# Substitutions in a minibinder against CcsA

The target is the cytochrome C biogenesis protein CcsA from Xanthomonadaceae.

Target sequence: MRTTSSAGLPTGRVDAGEQAANVKSAATGQTCIDCHGAGGNVPLDPTYPKIGGQYRDYLAHALQAYRDGDREHALMSQQAVDLSDQQIADLAAYFAAQPSQLRDLRGAHDN

Starting binder: PSLEERIKAIAEKFGLSENYLEALLNIAKMADTKKEKKILEQFLDSFEKAEGSAEEGLEEFKKNAPTDSDMPQAILKQLEQ

The two are predicted to dock like this:
Amino acid sequence: MRTTSSAGLPTGRVDAGEQAANVKSAATGQTCIDCHGAGGNVPLDPTYPKIGGQYRDYLAHALQAYRDGDREHALMSQQAVDLSDQQIADLAAYFAAQPSQLRDLRGAHDN
Amino acid sequence: PSLEERIKAIAEKFGLSENYLEALLNIAKMADTKKEKKILEQFLDSFEKAEGSAEEGLEEFKKNAPTDSDMPQAILKQLEQ
């Protein structure tokens, strides 16, 4: 039995997460949306992943790891460096609540 | 061969849709730690070993997926939802 799943993160708030996704990072001068696009599914660069509709806990733990240095990425580490626990929870809730652009893939049709 | 090349070969092997191929490539973009890349390689190994169907490969991955990472659940979220 667990008492604080998600490593002690507060409850994520979708509306606050949307606002946080559009705030420029002091370290990069860019927002989450600048790189990942509307809903997290319009990446600026083909090498950036689509994150809309992704597993909430994965998103939250990835952001924590980027902030803490356990995950390193030239862009995401800088983007995450100043995020609070509340902002991480809020962002994870927001992006997880977005529609996935990858759609149901079992039995998926060409076009 | 690169992870991208392995993914494309798997898609050709099983006749996977373009949407399925895109999902696999997206998973490769997300796996940016050594542990996650190892998990992704295990996932691809399961598909490469499968002789009958992509579902056989997916089921083999599920049977052996590590439980100390969120990566297997993230993979399944993209492929089964």

All structures and binding effects here are computed predictions, not measurements.

## Variant 1

The binder gets leucine in place of Met30, which lies against target Pro49, Gln54 and Tyr58, and isoleucine in place of Lys77, which grazes target Gly53, Gln54 and Tyr55. The pair is predicted to be advantageous and becomes the incumbent. Leu30 keeps Pro49 and the backbone hydrogen bonds to target Tyr58 and Arg71, while Ile77 settles against Gln54 and Tyr55. That added nonpolar contact may explain the gain, though neither substitution is isolated.

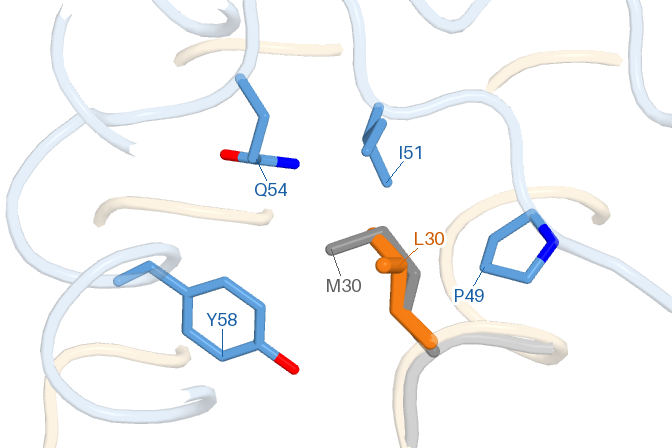
Leucine in place of binder Met30 near target Pro49, Ile51, Gln54 and Tyr58, with the old side chain gray, the new one orange and target residues blue. Here and below, any dashes link polar atoms that lie close in one sampled model; some don't hold up in repeat predictions, and the text doesn't count them.

## Variant 2

Leucine goes in place of binder Ala23, beside target Leu102, and phenylalanine in place of Lys29, which meets target Pro49 and hydrogen-bonds to the Pro46 backbone. The variant is far inferior by the score and is dropped. No reliable binding mode emerges; either bulkier side chain might crowd the interface.

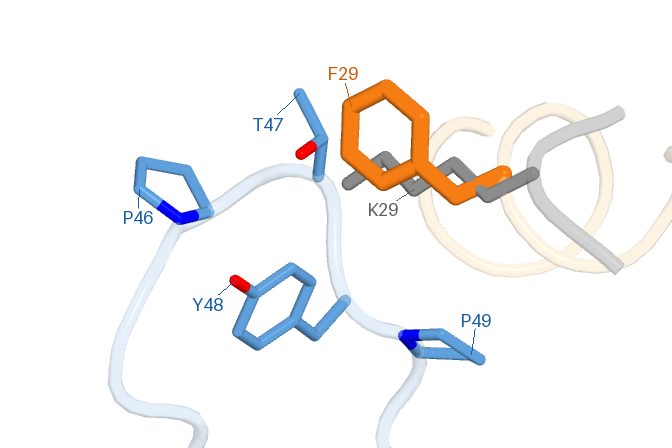
Phenylalanine in place of binder Lys29, near target Pro46, Thr47, Tyr48 and Pro49.

## Variant 3

The binder takes leucine in place of Met71 and valine in place of Ala74, both touching target Tyr58, plus tyrosine in place of Gln81, which skims target Gly53, Ser100 and Arg103. The modelled interaction gets weaker, so the incumbent stays. Both aliphatic replacements retain Tyr58 and Val74 adds target Tyr55, but Tyr81 finds no lasting partner. These contacts do not clearly explain the decline.

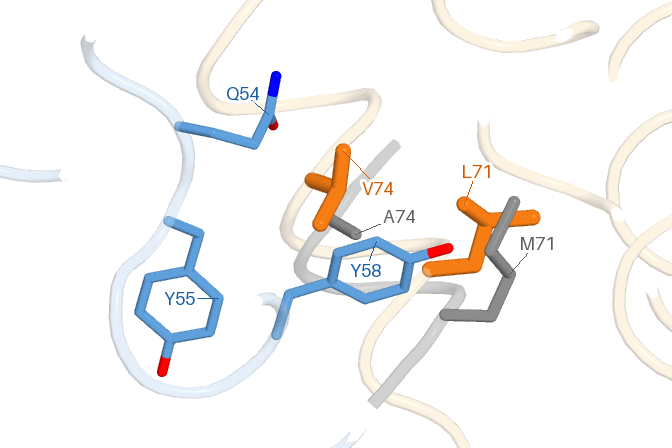
Valine in place of binder Ala74 and leucine in place of Met71, near target Gln54, Tyr55 and Tyr58.

## Variant 4

Serine goes in place of binder Asp70, which sits against target Tyr55, Asp57, Tyr58 and His61 and hydrogen-bonds to the histidine. With it come lysine in place of Thr33, next to target Arg71, and asparagine in place of Gln78, loosely near target Gln54 and Leu102. The set is predicted to be damaging and is discarded. All three keep their partners, but binder Glu36 loses its hydrogen bond to Tyr58. Lys33 may also be repelled by the positive Arg71.

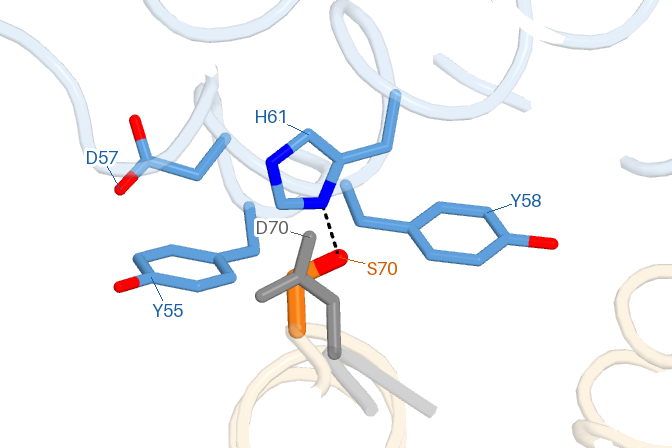
Serine in place of binder Asp70, near target Tyr55, Asp57, Tyr58 and His61.

## Variant 5

Binder Glu36 hydrogen-bonds to target Tyr58 and forms a salt bridge with target Arg71. This variant puts lysine in its place, lysine in place of Ala74, also on Tyr58, and tyrosine in place of Gln78, at the fringe of target Gln54 and Leu102. It is predicted to destabilize the complex severely and is rejected. Its placement is uncertain. Reversing the charge facing Arg71 is a plausible cause, as is squeezing a long lysine against Tyr58.

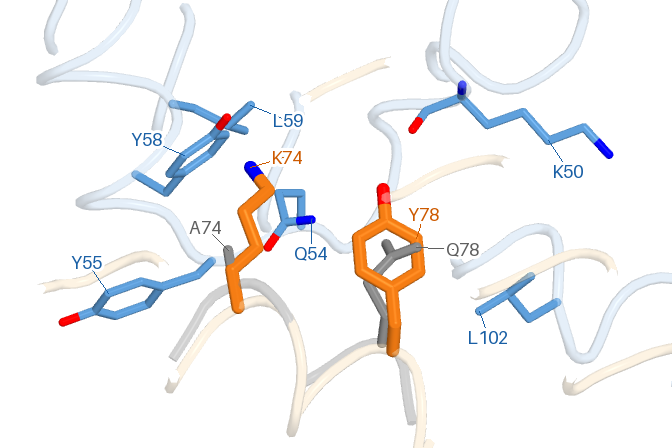
Lysine in place of binder Ala74 and tyrosine in place of Gln78, laid onto the earlier design's pose near target Lys50, Gln54, Tyr55, Tyr58, Leu59 and Leu102.

## Variant 6

The binder's second helix receives arginine in place of Ala23, by target Leu102; glutamate in place of Asn26, which hydrogen-bonds to the target Lys50 backbone; and arginine in place of Lys29, by target Pro46 and Pro49. By the score this is far inferior, leaving the incumbent unchanged. No dependable complex is predicted. Glutamate lacks asparagine's side-chain hydrogen-bond donor, which could matter against the target backbone.

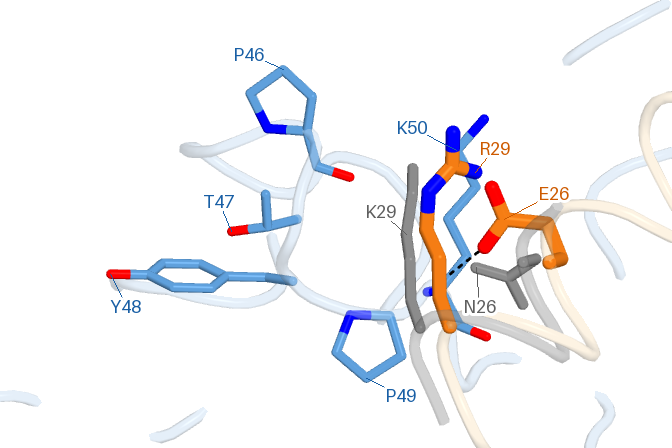
Arginine in place of binder Lys29 and glutamate in place of Asn26, near target Pro46, Thr47, Tyr48, Pro49 and Lys50.

## Variant 7

Methionine returns in place of binder Leu30, on target Pro49. Leucine goes in place of Ile77, on target Gln54 and Tyr55, and tyrosine in place of Glu22, which brushes target Lys50 and Leu102. The modelled interaction weakens, and the incumbent holds. Met30 regains target Gln54 and Tyr58, and Tyr22 reaches Leu102 and Asp104, but Leu77 loses Gln54. The extra contacts evidently do not compensate, perhaps because isoleucine's shape fits better at 77.

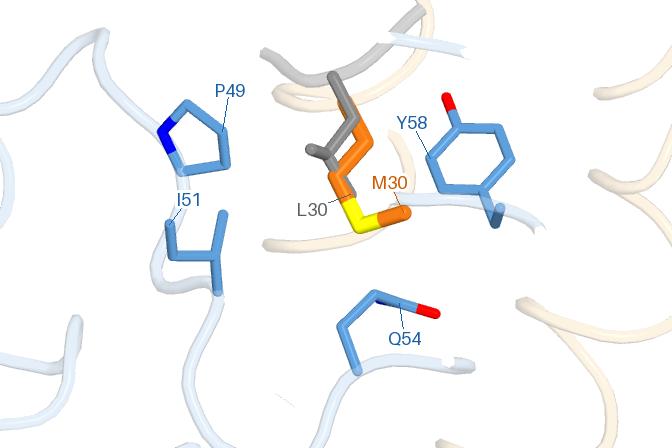
Methionine in place of binder Leu30, near target Pro49, Ile51, Gln54 and Tyr58.

## Variant 8

Valine goes in place of binder Lys29, which touches target Pro49 and bonds to the Pro46 backbone. Alongside are serine in place of Glu22, marginally near target Lys50 and Leu102, and lysine in place of Gly15, which has no steady partner. The combination is predicted to stabilize the complex and becomes the incumbent. Val29 gives up the hydrogen bond but nestles against target Thr47, Tyr48 and Pro49, and binder Leu30 now leans on target Tyr58, though it loses its backbone bond there. Lys15 and Ser22 make little or no contact, so a compact hydrophobic fit at 29 is the likeliest explanation.

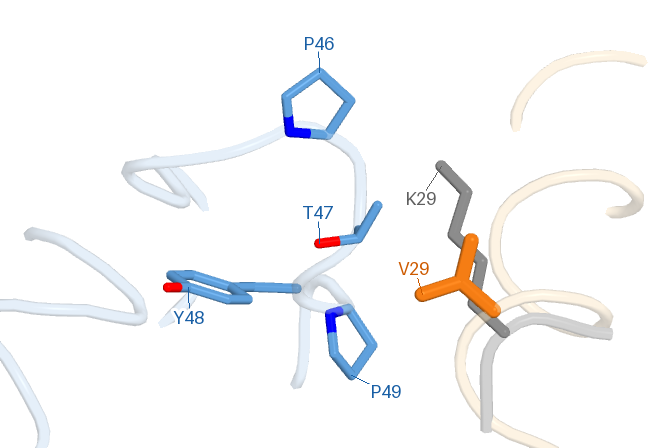
Valine in place of binder Lys29, near target Pro46, Thr47, Tyr48 and Pro49.

## Variant 9

The binder gets alanine in place of Val29, on target Thr47 through Pro49; methionine in place of Gln81, now hydrogen-bonded to the target Gly53 backbone; and arginine in place of Leu16, which makes no stable target contact. This is predicted to be highly damaging and is set aside. The model cannot settle on an arrangement. Alanine may be too small to cover the target loop, and methionine cannot offer glutamine's amide.

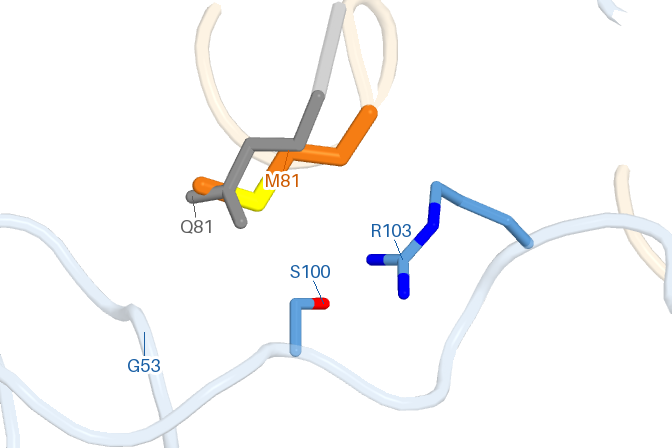
Methionine in place of binder Gln81, near target Gly53, Ser100 and Arg103.

## Variant 10

Isoleucine goes in place of binder Asp70, amid target Tyr55, Asp57, Tyr58 and His61, and alanine in place of Leu79, which grazes target Leu105 and Arg106. The modelled interaction gets much weaker, and neither is kept. With no trustworthy complex to inspect, the cause is open: isoleucine's branch near the backbone may fit badly, or losing Leu79 may loosen the binder's fold.

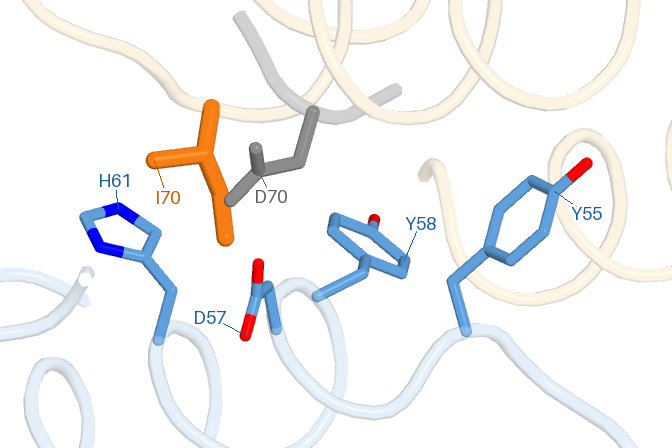
Isoleucine in place of binder Asp70, near target Tyr55, Asp57, Tyr58 and His61.

## Variant 11

The binder takes serine in place of Asn19, lightly touching target Leu102 and Leu105; phenylalanine in place of Tyr20, against Leu105; and methionine in place of Leu79, at the edge of target Leu105 and Arg106. The result is far inferior by the score, so the incumbent remains. No convincing docking emerges, and these peripheral contacts do not explain so large a loss.

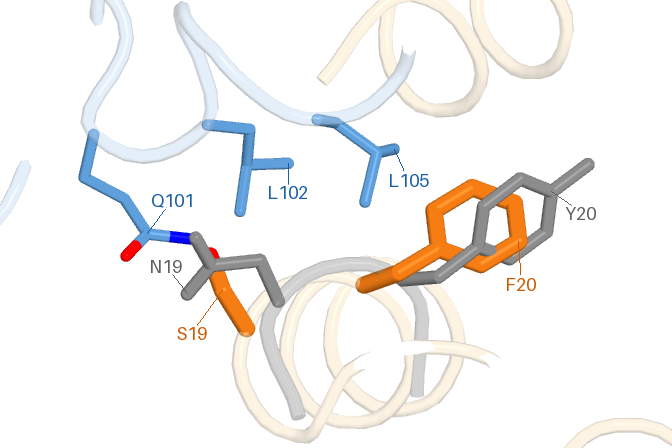
Serine in place of binder Asn19 and phenylalanine in place of Tyr20, laid onto the earlier design's pose near target Gln101, Leu102 and Leu105.

## Variant 12

Asparagine goes in place of binder Glu36, the partner of target Tyr58 and Arg71; phenylalanine in place of Gln81, bonded to the target Gly53 backbone; and arginine in place of Glu55, which has no steady target contact. The trio is predicted to destabilize the complex greatly and is dropped. The binding mode is unresolved. As in variant 5, the acid facing Arg71 is gone, suggesting that the salt bridge matters.

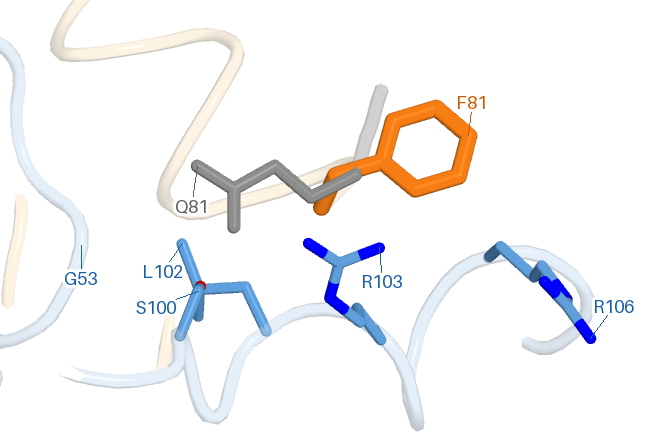
Phenylalanine in place of binder Gln81, near target Gly53, Ser100, Leu102, Arg103 and Arg106.

## Variant 13

Lysine goes in place of binder Ala74, on target Tyr58, with tyrosine in place of Phe14 and leucine in place of Ala54, neither in steady contact with the target. This is predicted to be very damaging and is not adopted. Again no clear complex forms with Lys74, which may be too long and charged for the site, although the other substitutions could disturb the fold.

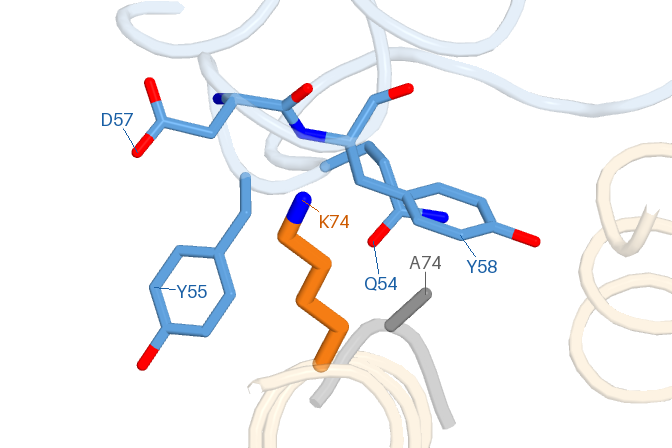
Lysine in place of binder Ala74, near target Gln54, Tyr55, Asp57 and Tyr58.

## Variant 14

Leucine goes in place of binder Asp70, which meets target Tyr55, Asp57 and Tyr58 and hydrogen-bonds to His61. It comes with serine in place of Ala23, on target Leu102, and leucine in place of Phe43, which has no lasting target contact. The modelled interaction gets much stronger, making this the incumbent. Leu70 keeps the same neighbours without the hydrogen bond, Ser23 only grazes Leu102, and Leu43 stays off the interface. Leucine probably helps by covering aromatic rings and removing a negative charge beside Asp57. The serine and isoleucine variants also removed that charge yet lost ground, so shape may count too, though each position 70 substitution had companions.

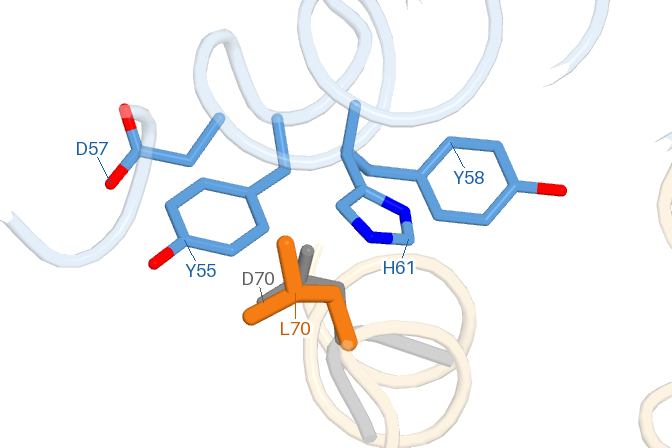
Leucine in place of binder Asp70, near target Tyr55, Asp57, Tyr58 and His61.

## Variant 15

The binder receives phenylalanine in place of Leu30, on target Pro49 and Tyr58; valine in place of Gln73, on target Tyr55; and histidine in place of Ala74, on Tyr58. By the score it is far inferior and is discarded. Phe30 reaches additional target residues, Ile51, Gln54 and Leu59, and the other two keep their partners, but binder Ile77 loses Gln54. Two new rings around Tyr58 may overfill the space.

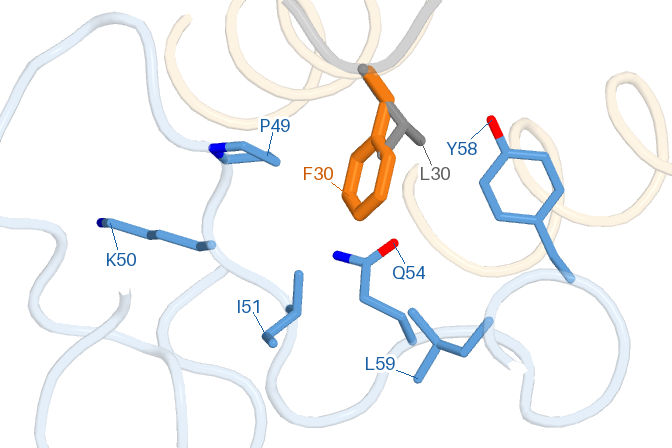
Phenylalanine in place of binder Leu30, near target Pro49, Lys50, Ile51, Gln54, Tyr58 and Leu59.

## Variant 16

Asparagine goes in place of binder Asp32, which hydrogen-bonds to target Tyr66 and pairs with target Arg71. Tryptophan goes in place of Asn19, on target Leu102, and methionine in place of Gln78, loosely near target Gln54 and Leu102. The variant is predicted to destabilize the complex, so the incumbent stands. Trp19 moves to target Arg103, and Met78 meets Gln54 while binder Ile77 loses it. Asn32 bonds to the target Glu72 backbone but forfeits both the Tyr66 bond and the salt bridge, a likely cost.

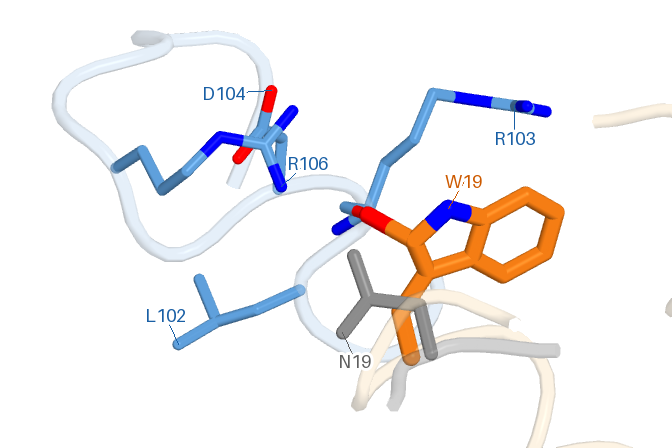
Tryptophan in place of binder Asn19, near target Leu102, Arg103, Asp104 and Arg106.

## Variant 17

The binder gets glycine in place of Val29, on target Thr47 through Pro49; glutamine in place of Asp32, the partner of target Tyr66 and Arg71; and valine in place of Ile77, on target Gln54 and Tyr55. The modelled interaction becomes far weaker, and none is carried forward. Val77 keeps its contacts and Gln32 retains the Tyr66 bond, but the salt bridge disappears and Gly29 loses the target loop. Both losses probably contribute, and glycine may also loosen the helix.

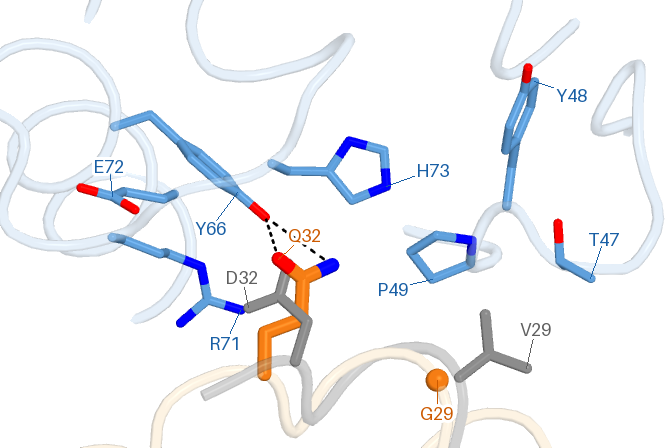
Glutamine in place of binder Asp32 and glycine in place of Val29, near target Thr47, Tyr48, Pro49, Tyr66, Arg71, Glu72 and His73.

## What the predictions favor

The best design is variant 14, which also carries the substitutions from variants 1 and 8. It is far superior to the start by the score, with a confidently predicted interface.

Final binder: PSLEERIKAIAEKFKLSENYLSSLLNIAVLADTKKEKKILEQLLDSFEKAEGSAEEGLEEFKKNAPTDSLMPQAILIQLEQ

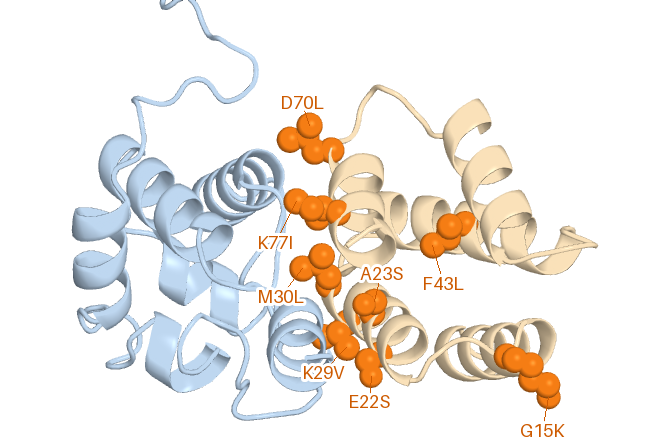
The final complex, with the target pale blue, the binder pale orange and side chains that differ from the start as orange spheres.

The predictions favor well-fitted aliphatic side chains on the binder: valine at 29 against target Thr47 through Pro49, leucine at 30 against Pro49 and Tyr58, leucine at 70 among Tyr55, Asp57, Tyr58 and His61, and isoleucine at 77 against Gln54 and Tyr55. Binder Met71 and a small Ala74 complete the cover of target Tyr58. On the polar side, they favor acids at binder positions 32 and 36, which share target Arg71 and hydrogen-bond to Tyr66 and Tyr58 respectively, and binder Asn26 against the target Lys50 backbone.

Since substitutions always came in groups, individual roles remain inferences. The predictions argue against removing either acid, placing lysine beside target Arg71, shrinking binder Val29, putting aromatic rings at binder positions 29 or 30, and enlarging binder Ala74.